Design review of a minibinder against a DUF4911 domain-containing protein

The starting design is a 79-residue, three-helix minibinder that lays its first two helices against a largely helical face of a DUF4911 domain-containing protein from Thermotogota. All structures and outcomes here are computed, and none has been confirmed by experiment.

Target sequence: MTNTQEYDLYLKIAKPDIHVLCYIVEAEDNLMNIRHVTEDGFLKIIVPGDLLKDALNFLESIGNYIDLEVVEIRENPGHT

Starting design: SITANFARRIAIDAAIFARIKEMKELGELGKQAERIFKLMEKALEKLLKEIKEENIKDKKAKKALIKATKELIKIVKAQ

A model of the two together, with the target as the first chain:
Amino acid sequence: MTNTQEYDLYLKIAKPDIHVLCYIVEAEDNLMNIRHVTEDGFLKIIVPGDLLKDALNFLESIGNYIDLEVVEIRENPGHT
Amino acid sequence: SITANFARRIAIDAAIFARIKEMKELGELGKQAERIFKLMEKALEKLLKEIKEENIKDKKAKKALIKATKELIKIVKAQ
């Protein structure tokens, strides 16, 4: 019955810091999948629906070391 | 609970440190490693202060959180 959705997260982050984020996130299997920088300059990340809270907590901790901000969260884009 | 939330924050910081240390040892970070370790130290000192100032009734848990945070700070400073 429970339907697991995915979330698209859009991050404001400086380009030199993106590779640091990728290295850190790579150690956390399946927590989030870093995709690409959008035309508007935001980093798109995909997160499984049951892990959204964990992913946001992880990003908040990273945010103490790297200037990043989650600017938008969208449900699976095939829905809209 | 508040103590579970502090423990989770310490565990996340330790995982981030371990990854950054590994990347530094592989030469993947260049000059960013020093900047990141300094920021980690500052963030951990702030976390330690938050734990100390929190009115945690379970004194054994509070001491364990402080000890774990201090040990992580020591390791980060050694970098």

On binder helix 1, Ile16 sits among target Ile24, Phe58, Ser61, Ile62 and Tyr65. To one side, binder Arg8 and Ile12 meet target Asn57 and Phe58. To the other, binder Arg19, Met23 and the loop residue Glu28 gather around target Tyr23. Helix 2 covers target Tyr65 with Leu39, Met40 and Ala43. Each variant is made from and compared with the reference, the best design so far.

1. The I36V variant is predicted to bind less strongly than the starting design. Ile36 on binder helix 2 rests against target Val20, and with valine the complex is not modelled with confidence. Removing a methyl group may leave this hydrophobic contact underfilled.

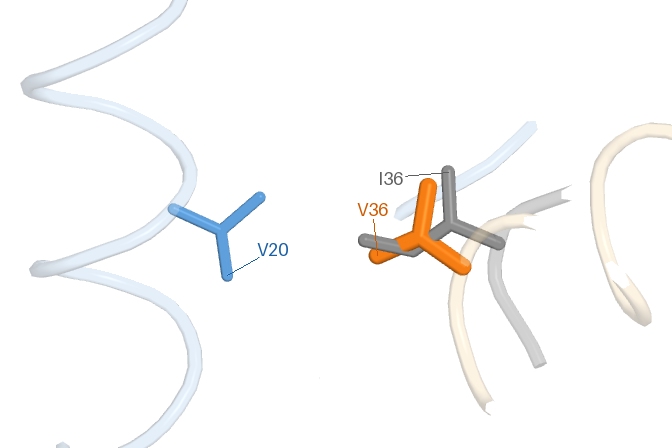
I36V beside target Val20, with the old side chain gray, the new one orange and the target blue. Only one of the repeated predictions is pictured each time, with dashes for its possible hydrogen bonds; the text counts only contacts that most of the models share.

2. For I16L with M40L, predicted binding worsens sharply. Binder Ile16 fills the hollow around target Ile24, Phe58 and Ile62, while Met40 on helix 2 lies against target Tyr65. The variant has no reliable placement. Both edits stay hydrophobic, which suggests a problem of shape at one or both positions.

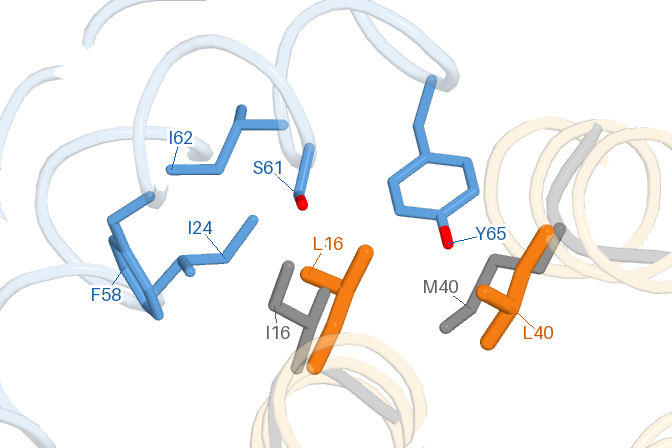
I16L and M40L laid onto the reference pose, with target Ile24, Phe58, Ile62 and Tyr65.

3. D13L with I16R is a large loss for predicted binding, and the resulting pose is uncertain. Leucine cannot make the hydrogen bond from binder Asp13 to target Tyr65, and arginine brings a charge into the mostly nonpolar surroundings of binder Ile16. Either change could be costly.

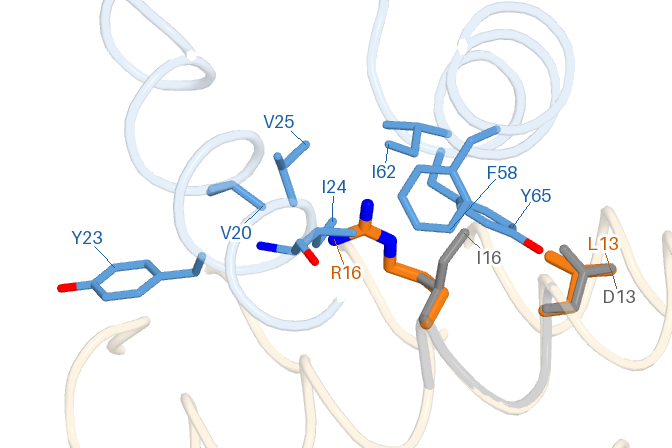
D13L and I16R laid onto the reference pose, near target Tyr23, Ile24, Phe58 and Tyr65.

4. T3I with Q32L produces looser modelled binding than the reference. Binder Thr3 has no lasting target contact, and Gln32 on helix 2 only grazes target Pro16, Asp17 and Val20. The variant cannot be placed reliably, and such slight contacts do not explain the result.

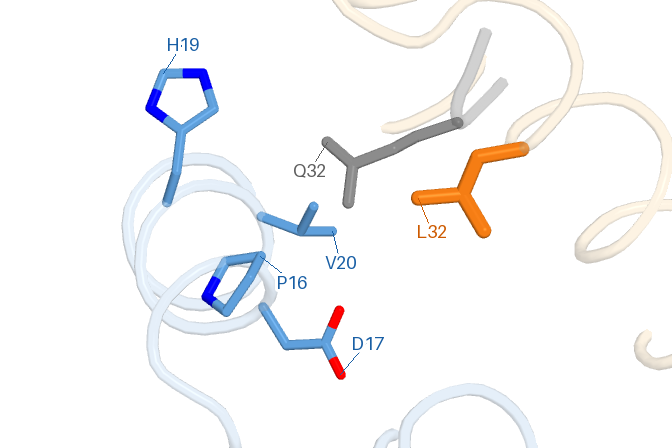
Q32L near target Pro16, Asp17, His19 and Val20.

5. The variant with E28L and I75E is predicted to bind more strongly, and it becomes the reference. In the binder loop, Leu28 gives up glutamate's hydrogen bond to target Tyr23 but still leans on the ring, and its backbone bonds to target His19. Binder Met23 now also reaches target His19 and Val20, and binder Gln32 hydrogen-bonds to the backbone of target Pro16. Position 75 on helix 3 has no regular partner before or after, so closer seating around the loop is the likelier cause, though neither edit is tested alone.

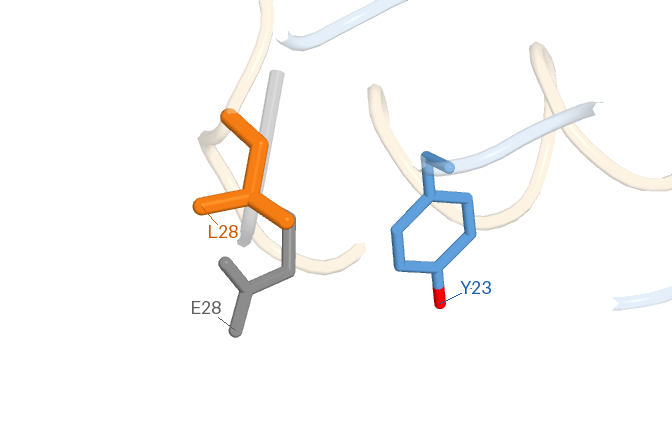
E28L beside target Tyr23.

6. With I16M and L28I, computed binding worsens greatly and no dependable pose emerges. Methionine puts a longer, more flexible chain where binder Ile16 fits between target Ile24 and Phe58. Isoleucine branches next to the loop backbone that bonds to target His19. Either could disturb the fit.

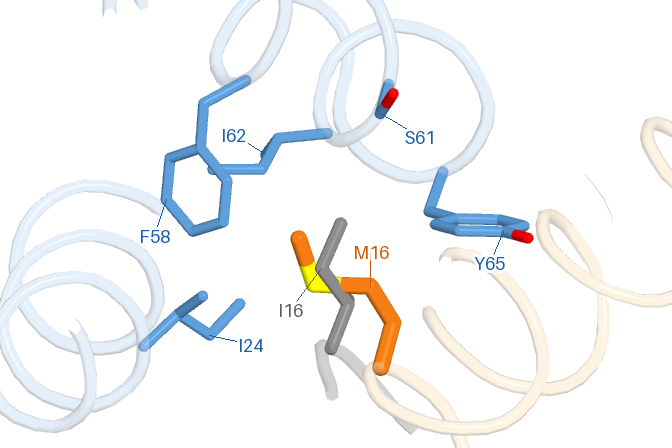
I16M among target Ile24, Phe58, Ser61, Ile62 and Tyr65.

7. R19K with Q32L is a large predicted loss. Binder Lys19 still lies along target Tyr23, Ile24 and Ala27 but lacks arginine's hydrogen bond to the Tyr23 backbone. Binder Leu32 only brushes the surface where glutamine bonds to target Asp17 and the Pro16 backbone. Losing polar anchors on both helices plausibly accounts for the drop.

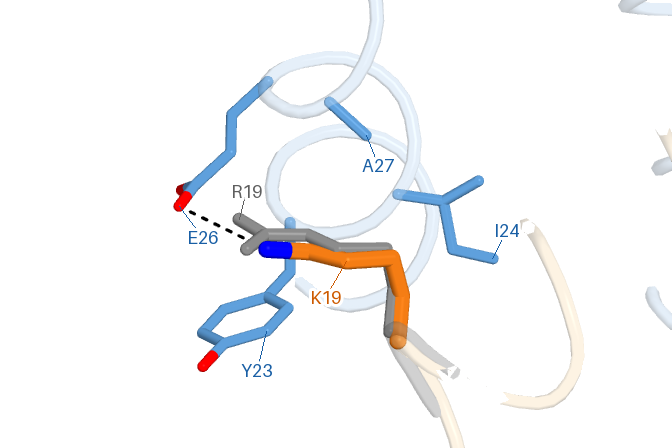
R19K beside target Tyr23, Ile24, Glu26 and Ala27.

8. M23Y with L26V produces much looser predicted binding than the reference, with no trustworthy pose. Binder Met23 fits against target His19, Val20 and Tyr23, whereas binder Leu26 only skims that tyrosine. A rigid ring may be unable to follow the surface as methionine does, although the valine could contribute.

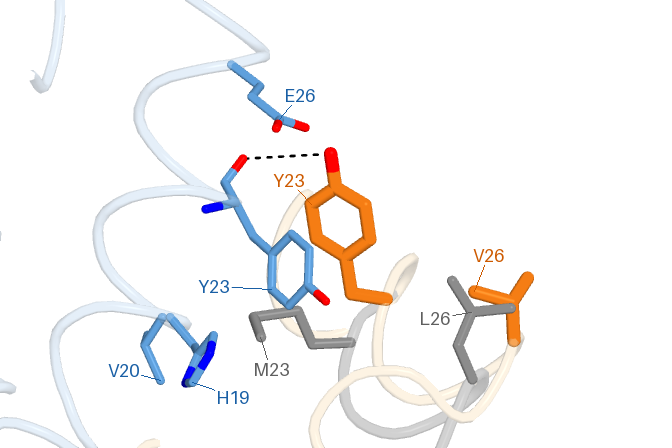
M23Y and L26V near target His19, Val20, Tyr23 and Glu26.

9. The M23L variant is expected to bind far less strongly. Leucine keeps the contact with target Tyr23 but loses His19 and Val20. Binder Glu22 also loses its hydrogen bond and packing with that tyrosine, and a new contact between binder Ile12 and target Ser61 does not compensate. This single edit suggests that the site needs methionine's reach and flexibility as well as its hydrophobicity.

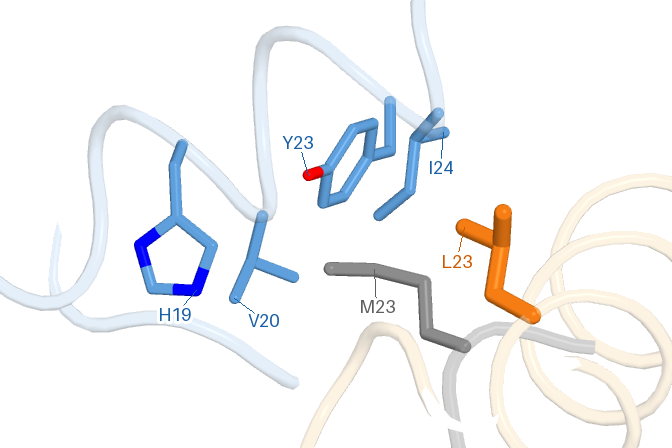
M23L with target His19, Val20, Tyr23 and Ile24.

10. With I12H, predicted binding improves greatly, and the edit is carried forward. Ile12 on binder helix 1 meets only target Phe58, whereas histidine lies against Asn57, Phe58 and Ser61 and hydrogen-bonds to the serine. Binder Asp13 also gains packing against target Tyr65. A compact ring with polar nitrogens seems well matched to this partly aromatic, partly polar patch.

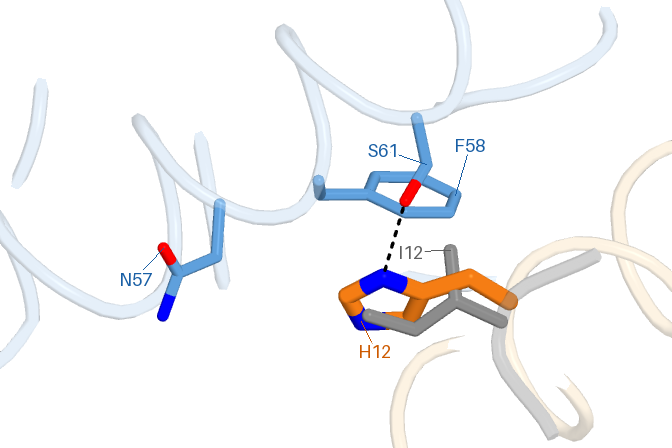
I12H beside target Asn57, Phe58 and Ser61.

11. I16A with E45K is a large loss for computed binding. The binder adopts a different pose, with Ala16 against target Val20 and Tyr23, away from the hollow that isoleucine fills. Binder position 45 makes no sustained contact with either charge, so suspicion falls on the alanine.

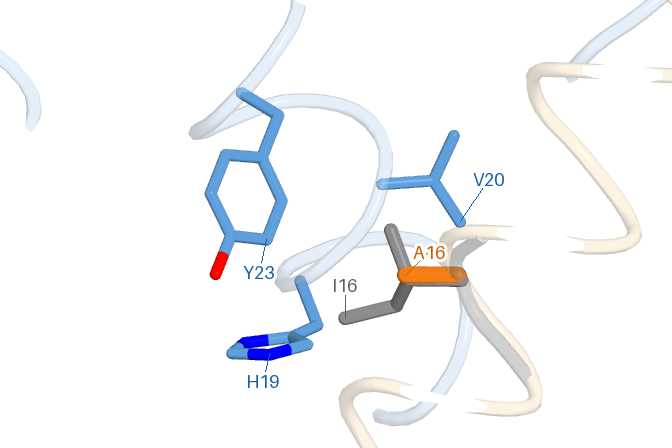
I16A with the reference binder laid onto the variant's pose, near target His19, Val20 and Tyr23.

12. I16A alone produces much looser modelled binding than the reference. The pose shifts again, leaving binder Ala16 against only target Tyr23. The alanine is therefore sufficient for a large loss without E45K, probably because the bulk of Ile16 holds helix 1 in register on the target.

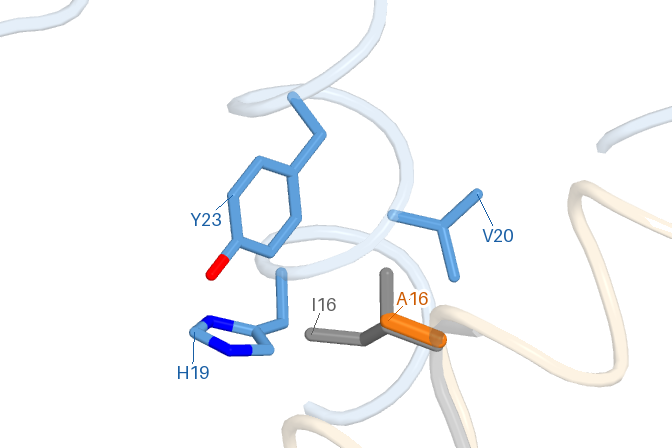
I16A alone, with the reference binder overlaid on the variant's pose beside target His19, Val20 and Tyr23.

13. The variant with H12Y, R19F and L39I is predicted to bind much less strongly, and its placement is unresolved. Tyrosine may be too large for the site of binder His12 by target Ser61. Phenylalanine cannot reproduce binder Arg19's bond to the target Tyr23 backbone or its salt bridge to Glu26, and L39I reshapes a contact with target Tyr65. Their shares in the loss cannot be separated.

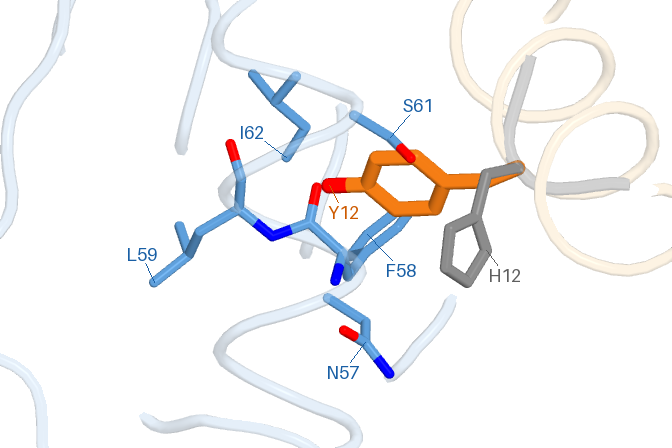
H12Y laid onto the reference pose, with target Asn57, Phe58, Ser61 and Ile62.

14. For I16V, R19Q and I20V together, predicted binding worsens. Binder Val16 retains target Ile24 and Tyr65 but no longer reaches Phe58, Ser61 or Ile62. Binder Gln19 keeps arginine's packing and its bond to the target Tyr23 backbone, without the Glu26 salt bridge, and binder Val20 still meets target Ile24. The underfilled hollow looks the likeliest cause.

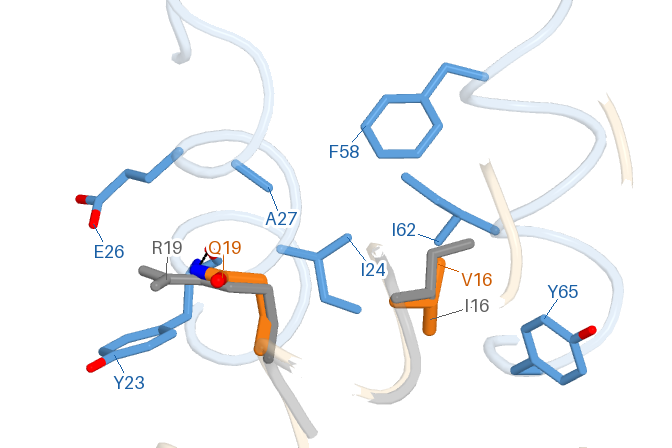
I16V and R19Q among target Tyr23, Ile24, Glu26, Phe58 and Tyr65.

15. R19W with M23W and I36L is a large predicted loss, leaving no well-defined complex. Binder Arg19 and Met23 lie a helical turn apart and both touch target Tyr23, so paired tryptophans may crowd the site while removing arginine's polar bonds. Binder Ile36 has only glancing contact with target Val20 and Tyr65 in this reference, and its part is unclear.

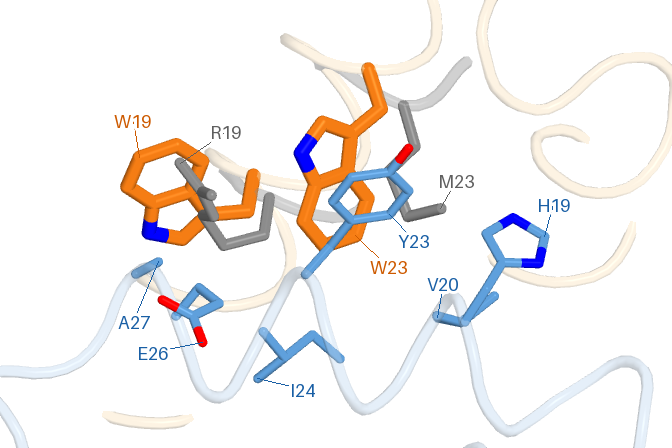
R19W and M23W near target His19, Val20, Tyr23 and Glu26.

16. D13L with I36V produces far looser computed binding than the reference, and the pose is uncertain. Binder Asp13 both touches and hydrogen-bonds to target Tyr65, and leucine cannot supply that bond. Since I36V alone is unfavorable in the starting design, the loss cannot be assigned wholly to D13L.

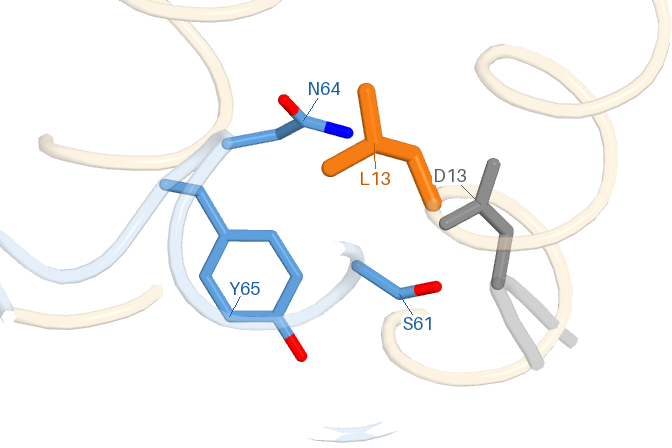
D13L beside target Ser61, Asn64 and Tyr65.

17. The variant with L28V and L39N is expected to bind less strongly. Binder Asn39 stays against target Tyr65 and adds a hydrogen bond to its backbone, and binder Ile36 regains target Val20. Val28, however, loses the loop's backbone bond to target His19. That release, or the cost of partly burying an amide, may outweigh the gains.

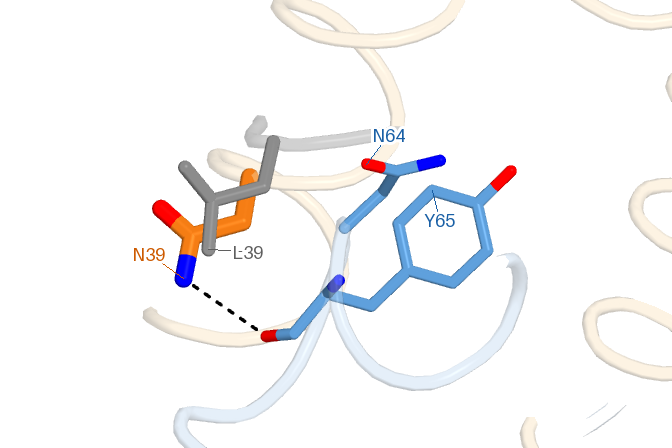
L39N beside target Asn64 and Tyr65.

18. With H12T, L28D and Q32R, modelled binding worsens sharply. Binder Thr12 touches target Phe58 and Ser61 but loses Asn57 and the serine hydrogen bond, and binder Asp28 scarcely reaches target His19. Binder Arg32 gains a salt bridge to target Asp17 and a bond to the Pro16 backbone, apparently too little to offset the other changes.

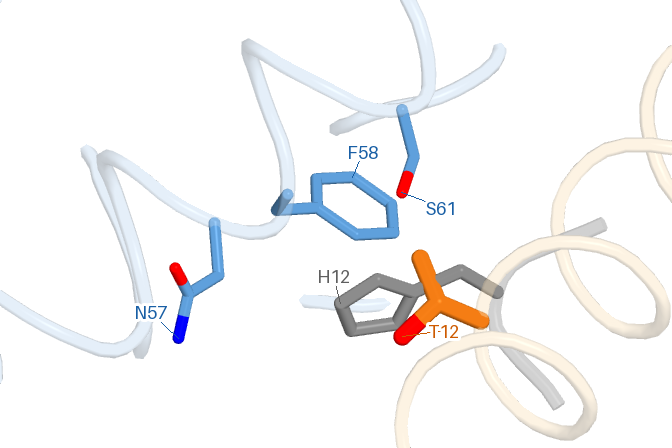
H12T beside target Asn57, Phe58 and Ser61.

19. R8K with R19Q and A43V is a gain for predicted binding, and all three edits are kept. Binder Lys8 trades contact with target Asn57 for a salt bridge to Asp54. Binder Gln19 preserves the packing and backbone bond at target Tyr23 while giving up Glu26. On helix 2, the larger Val43 reaches target Asn64 as well as Tyr65, and binder Ile36 settles against that tyrosine. The new charge pair and fuller packing may both help, but no edit is isolated.

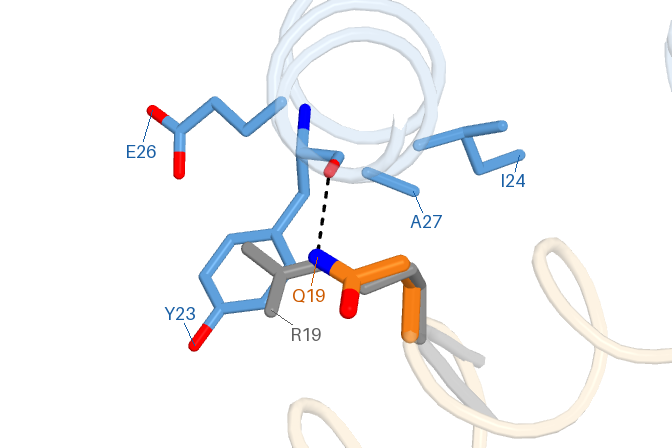
R19Q beside target Tyr23, Ile24, Glu26 and Ala27.

The best design is variant 19, which carries R8K, I12H, R19Q, E28L, A43V and I75E. Its interface is modelled with confidence, and its predicted binding is far better than that of the starting design.

Final design: SITANFAKRIAHDAAIFAQIKEMKELGLLGKQAERIFKLMEKVLEKLLKEIKEENIKDKKAKKALIKATKELIKEVKAQ

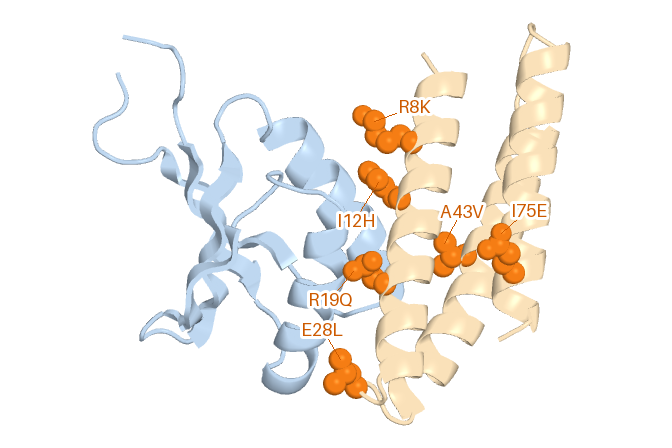
The whole final complex, with the target pale blue, the binder pale orange and side chains that differ from the start as orange spheres.

The predictions favor a binder centered on Ile16, filling the hollow formed by target Ile24, Phe58, Ser61, Ile62 and Tyr65. Alanine there displaces the binder, and every other replacement tried also fares worse, though always alongside other edits. The best-supported flanking choices are His12, a small polar ring that bonds to target Ser61, and Met23, a flexible hydrophobic chain spanning target His19, Val20 and Tyr23.

On evidence mostly from combined edits, they also favor arginine or glutamine at binder position 19, bonding to the target Tyr23 backbone, with the Glu26 salt bridge apparently dispensable. Target Tyr65 is best served by a hydrogen bond from binder Asp13 and hydrophobic cover from Ile36, Leu39, Met40 and Val43. At the edges, the favored binder has Leu28 in its loop, Lys8 opposite target Asp54 and a polar Gln32 by target Asp17. The changes to avoid are shrinking or charging the central anchor, placing large aromatics at binder positions 12, 19 or 23, replacing the hydrogen-bonding Asp13 or Gln32 with leucine, and treating similar hydrophobic side chains as interchangeable.